A nanobody against an insect single-stranded DNA-binding protein

A phenylalanine on a loop is the landmark of this site, an aromatic ring beside a stretch of strands that mixes greasy, polar and charged side chains. The target is a single-stranded DNA-binding protein from Neoptera, possibly just one domain of it, and the binder is a nanobody. All structures and binding effects described here are predicted by computer, and none is measured.

Target sequence: MKVSFLFIGLNHVTLLGRVGGDPQKRGSEDHPVVLFTLATHTNHKYSSGEFIQKTDWHKICVFKPKLRDCVYNYLKKGQRILVNGRISYNEFKDAEERNILTTTIIADNIIFFQ

Starting nanobody sequence: EVQLVESGGGTVQPGGSLRLSCEVSGTTYLILSMGWDRQAPGKQRELVATITLDGSTDYADSVKGRFAISRDKDKNTVYLEMNNLKPEDTAVYYCDVSLLNLGTLEERHSWGQGTQVTVSS

The predicted pose of the binder on its target:
Amino acid sequence: MKVSFLFIGLNHVTLLGRVGGDPQKRGSEDHPVVLFTLATHTNHKYSSGEFIQKTDWHKICVFKPKLRDCVYNYLKKGQRILVNGRISYNEFKDAEERNILTTTIIADNIIFFQ
Amino acid sequence: EVQLVESGGGTVQPGGSLRLSCEVSGTTYLILSMGWDRQAPGKQRELVATITLDGSTDYADSVKGRFAISRDKDKNTVYLEMNNLKPEDTAVYYCDVSLLNLGTLEERHSWGQGTQVTVSS
């Protein structure tokens, strides 16, 4: 009987951006989660000299108790942070058997900037 | 509409094992947690085990070390492996899910119809 490490992957996401709205607390008293969005920006410069800026909005979920409480009590809209975490894909079938894919970032660590 | 399909209950002798499963379908809500409650005759319903979206697990003290909860995200299915079953584990076991709409932040909590587990000699 073997455990094969060849099936263990790495799932690590690092995002540096600005908080899109004040964090919201959800879930039960026993298993709460804190949620917020994080904006990151990328620019493309075309040969014409034209810039196109793309803003991506990432959904961040914080489950770890100490980090969750810190985020809920202190994090504010517009604040710059670095989030280390992992990406979670959640797929559902609705009543019409359509696949619905959602993505969230489960935060492991957050660094606050002034 | 959210649908919960439970299976795996039955009758076993003390020391035996059972595996419960619950498949969640019919919603675009994010599943924040999945778990199992149980209710024995004449007793209040109690939480048995929970697994949250981040993979964290929590167990009632009476089942720690004997029960294991796990989740298959591809099928939105939660499992409860029940080992070393005792007569006091006899109860109706209910699948229990917490859901969140990421757009509206509306929360829902849903329970299944229950599956009977009986441990008798």

Residues are numbered sequentially along each chain, without an antibody numbering scheme. In the starting model, the binder's CDR2 loop gathers around the target's Phe63, the landmark ring, and His31. CDR1 reaches the target's Val33 and the stretch from Asn90 to Asp94, while CDR3 lies against its Gln24, Arg26, Leu35 and Lys59. Every swap is in the binder. Each mutant is built on and compared with the reference, meaning the best design so far, which at first is the starting nanobody.

1. What happens when CDR3 takes three swaps, serine 98 to arginine, leucine 100 to valine and leucine 105 to phenylalanine? Result: The mutant ranks far higher and becomes the reference. Ser98 has no steady contact, whereas Arg98 lies against the target's Gly27 and Ser28. Val100 keeps the target's Leu35 but lets go of Arg26. Phe105 retains the contact with the target's Gln24 and the backbone hydrogen bond to Arg26, and trades packing on Arg26 for Leu35 and Phe36. The binder's Leu102 gains a backbone hydrogen bond to the target's Lys59 and a contact with Thr104. Some contacts go, including the salt bridge from the binder's Glu107 to the target's Arg26. A broad ring may suit this partly greasy strand surface, but the gain belongs to the three swaps together.

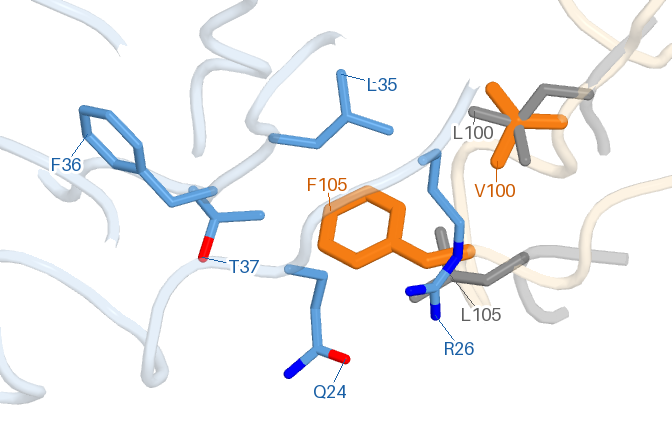
Leucine 105 to phenylalanine and leucine 100 to valine near the target's Gln24, Arg26, Leu35 and Phe36, with old side chains gray, new ones orange and target residues blue. Here and below, any dashes link polar atoms that lie close in one sampled model; a bond that most other predictions lack is treated as absent in the text.

2. How does aspartate 54 to tyrosine, in CDR2, fare? Result: The calculation strongly disfavors it. Asp54 rests against the target's Phe63, and with tyrosine there the binder has no reliable predicted placement. Pairing two rings might seem attractive, but the swap adds bulk and removes a negative charge near the target's Arg86, and either could matter.

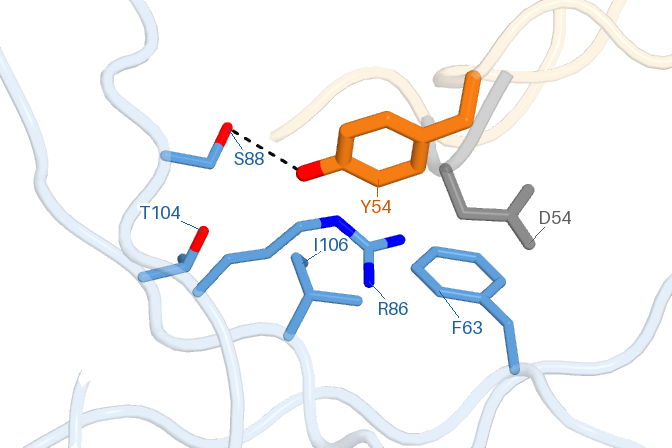
Aspartate 54 to tyrosine, with the target's Phe63, Arg86 and Ile106.

3. What is the effect of tyrosine 29 to leucine in CDR1? Result: This mutant ranks lower. Both side chains only graze the target's Phe92, so the contacts do not explain the drop. The tyrosine may help shape the binder's own loop.

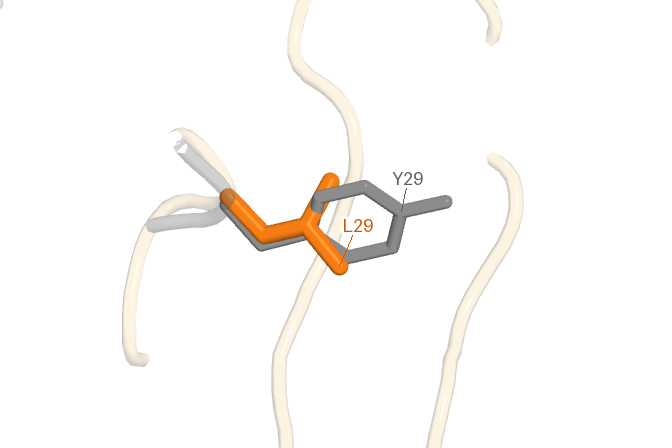
Tyrosine 29 to leucine, with no target residue near enough to be drawn.

4. What comes of arginine 98 to lysine? Result: It ranks far below the reference. Lysine keeps the positive charge and still lies on the target's Gly27 and Ser28. The binder's Thr28 and Asp54 even regain contacts with the target's Ile100 and Ile106, respectively. The contacts offer no explanation, though the result suggests that arginine's flat, branched tip supplies something beyond charge.

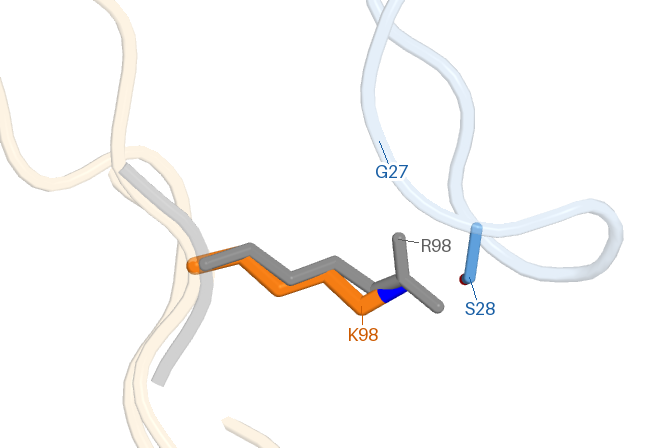
Arginine 98 to lysine, beside the target's Gly27 and Ser28.

5. How do leucine 32 to arginine, threonine 50 to glycine and phenylalanine 105 to alanine do together? Result: The trio is heavily disfavored, and no dependable complex emerges. In the reference, these positions touch the target's Val33, His31 and the patch around Leu35, respectively. Putting a charge against a valine and stripping back two packing side chains could each be costly.

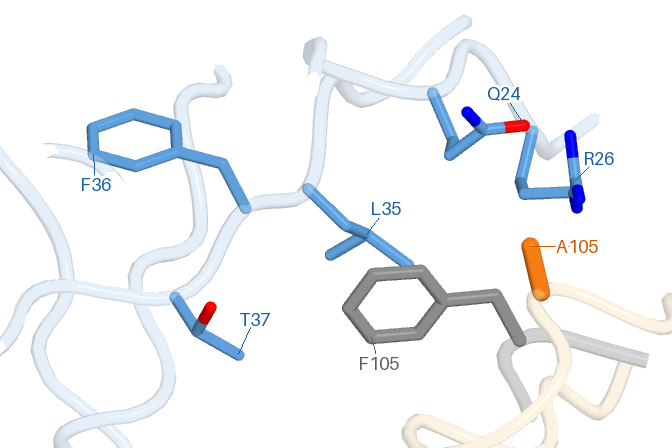
Phenylalanine 105 to alanine, overlaid on the reference pose by the target's Gln24, Leu35 and Phe36.

6. What about leucine 30 to methionine, leucine 53 to aspartate and aspartate 54 to leucine? Result: The mutant ranks much lower, with its position on the target uncertain. In the reference, Leu30 lies on the target's Asn90 and Thr104, while Leu53 and Asp54 share Phe63. The swaps reverse the order of greasy and acidic side chains at that ring, which may be a poor match, though the methionine could also contribute.

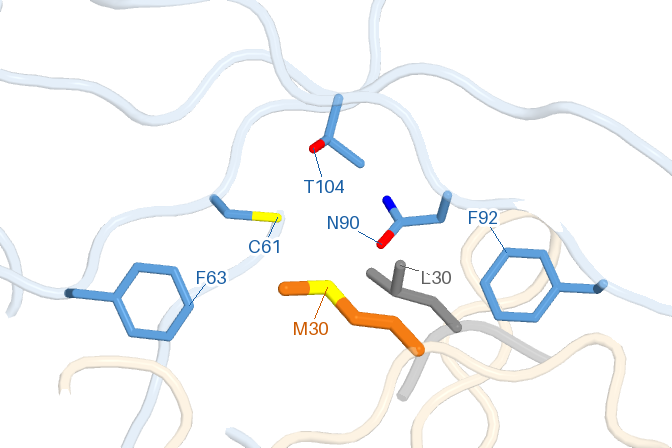
Leucine 30 to methionine, with the target's Asn90, Phe92 and Thr104.

7. Where do threonine 27 to isoleucine, aspartate 54 to asparagine and aspartate 58 to glutamate leave the design? Result: It falls far down the ranking and has no convincing pose. The reference's Thr27 makes a backbone hydrogen bond with the target's Lys93, and its Asp58 packs and hydrogen-bonds against the target's His31. Asparagine removes the charge beside the target's Phe63, and glutamate lengthens the reach toward His31. Even such mild changes may upset a close polar fit, but their effects cannot be separated from the isoleucine's.

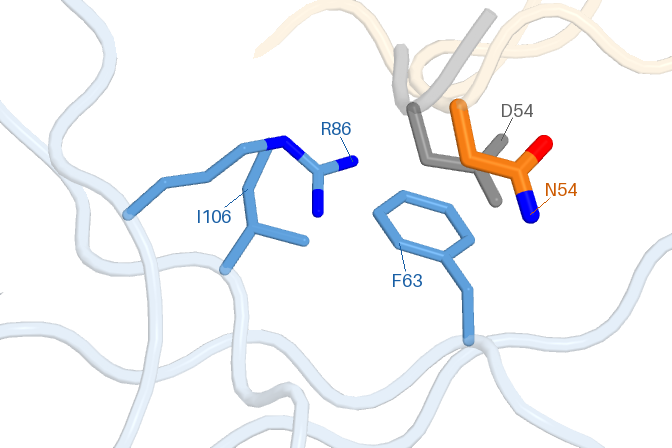
Aspartate 54 to asparagine, near the target's Phe63, Arg86 and Ile106.

8. What does aspartate 54 to methionine do alone? Result: The swap is strongly disfavored by the calculation. Methionine keeps the target's Phe63 and adds Ile106. The binder's Leu32 and Phe105 pick up the target's Arg26 and Thr37, respectively, while its Leu102 stops packing on Lys59. Added greasy contact does not rescue the mutant. Taken with the tyrosine result, this suggests that position 54 needs aspartate's small size, its charge, or both.

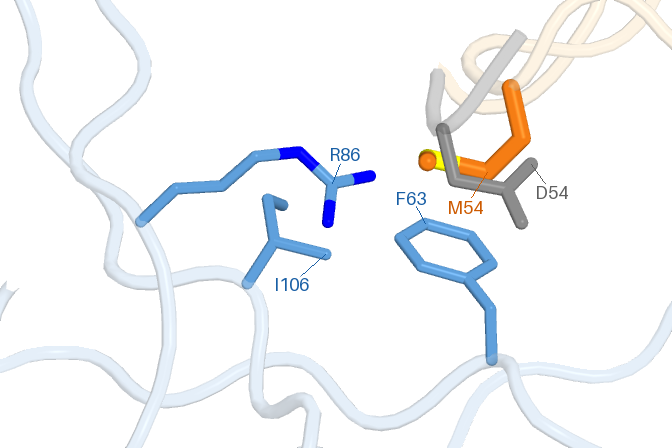
Aspartate 54 to methionine, with the target's Phe63, Arg86 and Ile106.

9. How does the calculation rate leucine 53 to asparagine, aspartate 58 to asparagine and arginine 98 to serine? Result: It ranks them far lower and cannot place the binder with confidence. The swaps put a polar group where leucine covers the target's Phe63, neutralize the partner of its His31, and remove the side chain that reaches its Gly27 and Ser28. Any of these could be responsible.

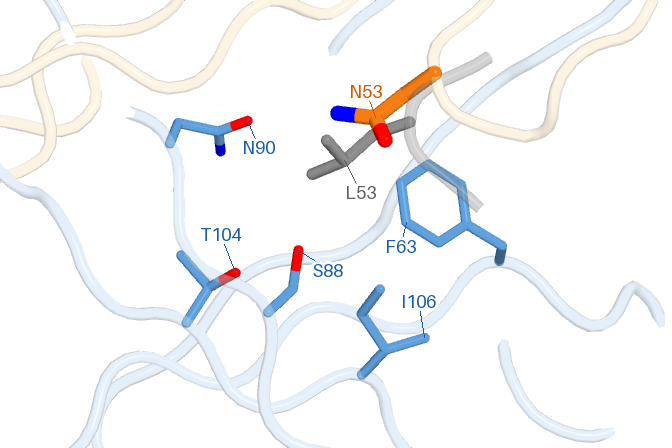
Leucine 53 to asparagine, among the target's Phe63, Ser88, Asn90 and Ile106.

10. What follows from threonine 27 to isoleucine, threonine 28 to valine and glutamate 107 to histidine? Result: This combination is sharply disfavored, and its docking is unresolved. In the reference, Thr27 bonds through its backbone to the target's Lys93, and Thr28 only brushes Asp94 and Ile100. The binder's Glu107 lies on the target's Arg26 and hydrogen-bonds to the backbone of Gly27. Losing an acid beside that arginine is a plausible cost, as is losing two hydroxyls from CDR1.

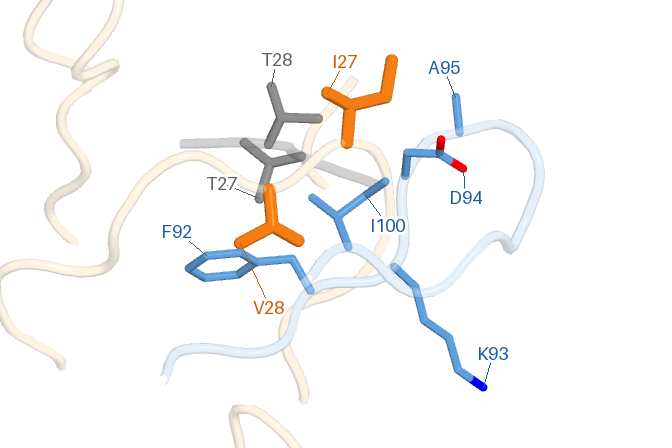
Threonine 27 to isoleucine and threonine 28 to valine, overlaid on the reference pose near the target's Lys93, Asp94 and Ile100.

11. What is the verdict on glycine 26 to alanine, leucine 53 to valine and valine 100 to leucine? Result: The mutant ranks far lower, with no trustworthy pose. The binder's Gly26 makes a backbone hydrogen bond with the target's Lys93, and alanine may restrict the geometry this needs. Valine has less reach toward the target's Phe63, and leucine restores bulk beside its Leu35. With three changes at once, the individual merit of Val100 remains unknown.

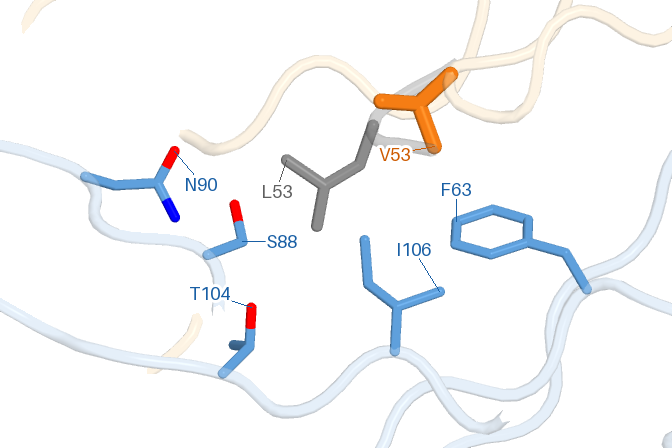
Leucine 53 to valine, with the target's Phe63, Thr104 and Ile106.

12. How does leucine 53 to proline compare with the reference? Result: The calculation disfavors it by a wide margin and finds no clear binding arrangement. Proline is nonpolar, but it lacks leucine's reach toward the target's Phe63 and constrains the backbone. Lost packing or a distorted CDR2 could explain the fall.

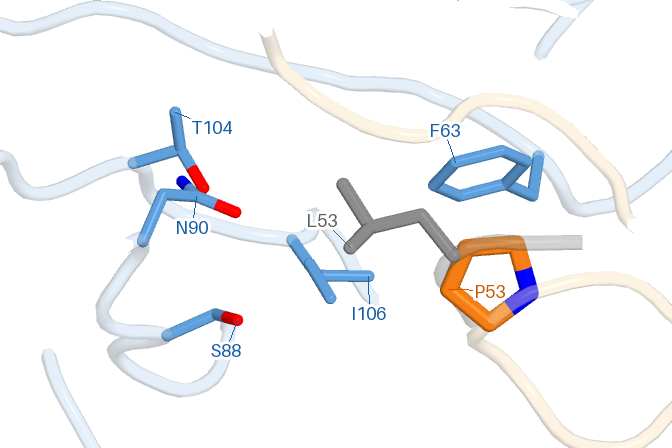
Leucine 53 to proline, near the target's Phe63, Ser88 and Asn90.

13. What happens with leucine 30 to tyrosine, leucine 53 to valine and aspartate 54 to alanine? Result: Together they rank much lower, leaving the complex ill defined. Tyrosine may crowd the place Leu30 occupies against the target's Asn90 and Thr104. Two side chains that meet the target's Phe63 also shrink, so the tyrosine cannot be judged separately.

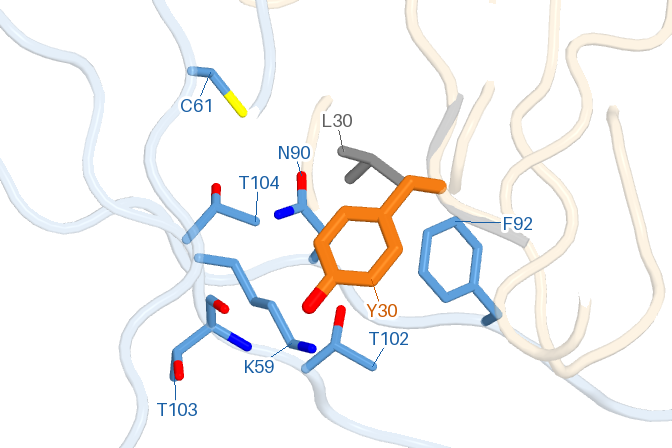
Leucine 30 to tyrosine, overlaid on the reference pose by the target's Asn90, Phe92 and Thr104.

14. What does leucine 32 to isoleucine do in CDR1? Result: It is favored by the calculation and becomes the reference, with the earlier CDR3 swaps carried along. Leucine touches the target's Val33, while isoleucine reaches both Val33 and Arg26. The binder's Val100 now meets Arg26 too, and its Asp54 meets the target's Ile106, although its Thr52 loses the target's His31. Size and greasiness are unchanged, so branching closer to the backbone probably gives a better fit.

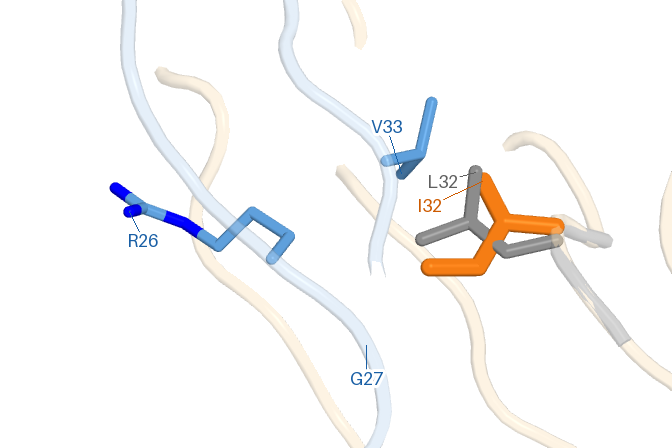
Leucine 32 to isoleucine, with the target's Arg26, Gly27 and Val33.

15. How do leucine 30 to proline, isoleucine 32 to leucine and arginine 108 to glutamine perform? Result: The mutant ranks far beneath the reference and lacks a credible pose. Position 32 returns to the less favored leucine. Proline may bend CDR1 and sacrifice the contact with the target's Asn90 and Thr104. The binder's Arg108 has no steady target contact, so any effect there is probably indirect.

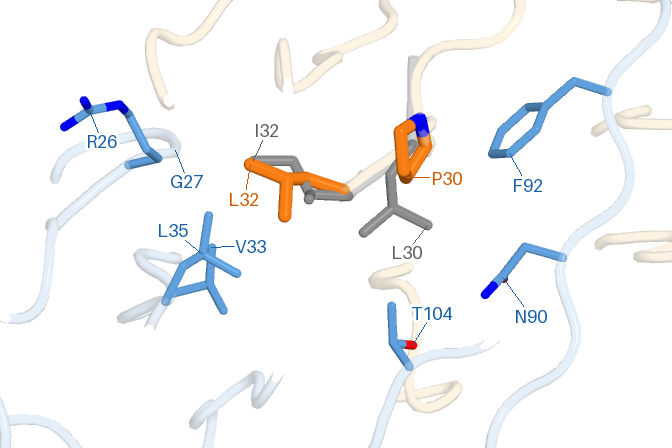
Leucine 30 to proline and isoleucine 32 to leucine, overlaid on the reference pose near the target's Arg26, Val33, Asn90 and Thr104.

16. What about leucine 53 to isoleucine, valine 100 to threonine and phenylalanine 105 to tyrosine? Result: These swaps are strongly disfavored, and the binder's placement becomes doubtful. Val100 and Phe105 both lie on the target's Leu35, and each replacement brings a hydroxyl, which is costly to bury without a partner. Altered branching against the target's Phe63 may matter as well.

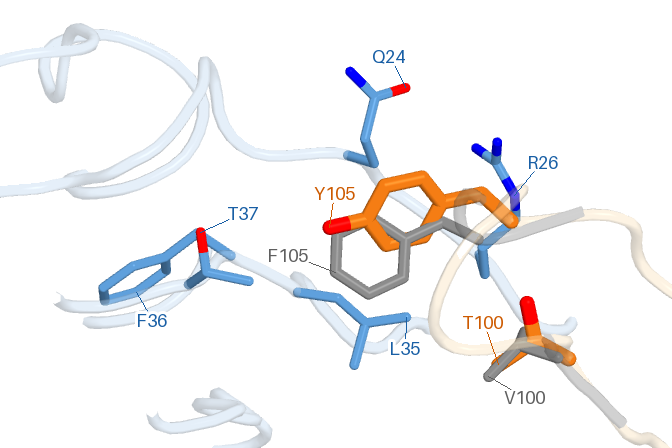
Phenylalanine 105 to tyrosine and valine 100 to threonine, by the target's Gln24, Arg26, Leu35 and Phe36.

17. Where does a mutant with isoleucine 32 to aspartate, aspartate 58 to leucine and phenylalanine 105 to isoleucine stand? Result: It ranks far lower, without a reliable model of the complex. Aspartate might pair with the target's Arg26, but it also puts charge against Val33. Leucine cannot make a side-chain hydrogen bond to the target's His31, and isoleucine lacks the ring that spans its Gln24, Leu35 and Phe36. The share of each is unknown.

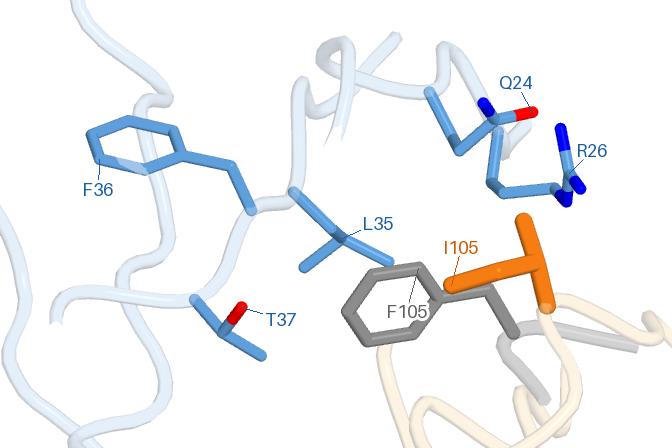
Phenylalanine 105 to isoleucine, overlaid on the reference pose beside the target's Gln24, Leu35 and Phe36.

18. What comes of threonine 50 to serine, leucine 53 to glutamine and arginine 98 to tryptophan? Result: The calculation disfavors the set heavily. Serine hardly reaches the target's His31, on which threonine packs. Gln53 keeps the target's Phe63 and adds hydrogen bonds to Ser88 and Asn90, while Trp98 lies on the target's Gly27 and Ser28 as arginine does. The binder's Gly26 loses its backbone bond to the target's Lys93, and its Leu102 leaves Thr102. The new hydrogen bonds apparently fail to offset the other changes.

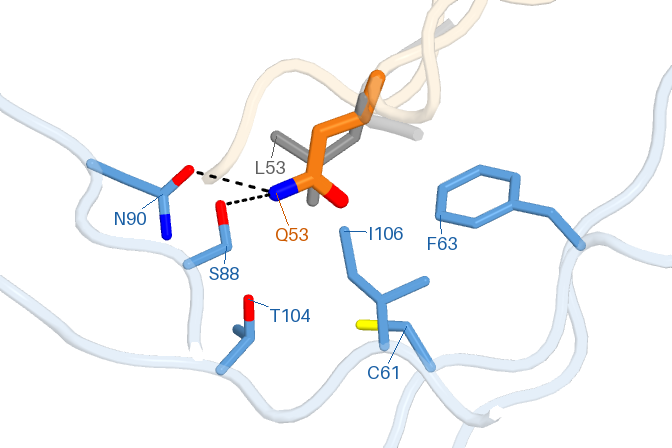
Leucine 53 to glutamine, with the target's Phe63, Ser88 and Asn90.

The best design overall is mutant 14, which carries leucine 32 to isoleucine, serine 98 to arginine, leucine 100 to valine and leucine 105 to phenylalanine. It ranks far above the starting nanobody, and its predicted interface is moderately confident.

Final nanobody sequence: EVQLVESGGGTVQPGGSLRLSCEVSGTTYLIISMGWDRQAPGKQRELVATITLDGSTDYADSVKGRFAISRDKDKNTVYLEMNNLKPEDTAVYYCDVRLVNLGTFEERHSWGQGTQVTVSS

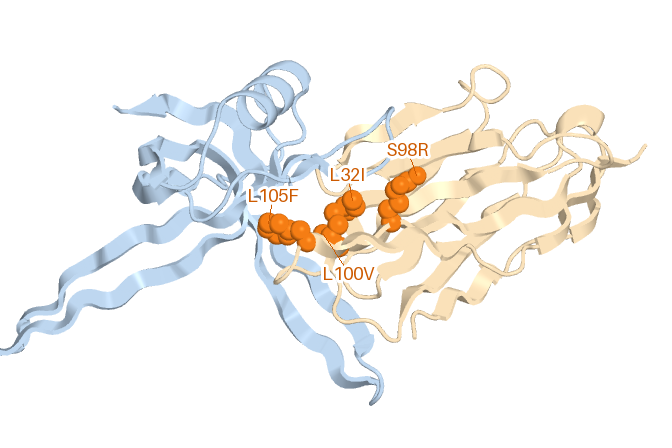
The whole final complex, with the target pale blue, the binder pale orange and the side chains that differ from the start as orange spheres.

What does this target want from a binder? Around the target's Arg26, Val33 and Leu35, the predictions favor well-fitted nonpolar side chains: isoleucine at binder position 32, valine at 100 and phenylalanine at 105, the last two supported only as part of a set. They prefer arginine to lysine at 98, against the target's Gly27 and Ser28. At the target's Phe63, they favor keeping the binder's Leu53 and the small, acidic Asp54, as every mutant altering either ranks far lower.

The modelled interface also rests on the binder's Thr50 and Asp58 at the target's His31, Leu30 at Asn90 and Thr104, Leu102 at Lys59, Glu107 at Arg26, and Gly26 at the Lys93 backbone, though none is tested alone. The calculations argue against large uncharged residues at 54, proline at 53 and leucine in place of Tyr29. Less certainly, they discourage polar groups at the greasy contacts. Extra contacts alone do not ensure better predicted binding here, and a chemically similar side chain can rank very differently.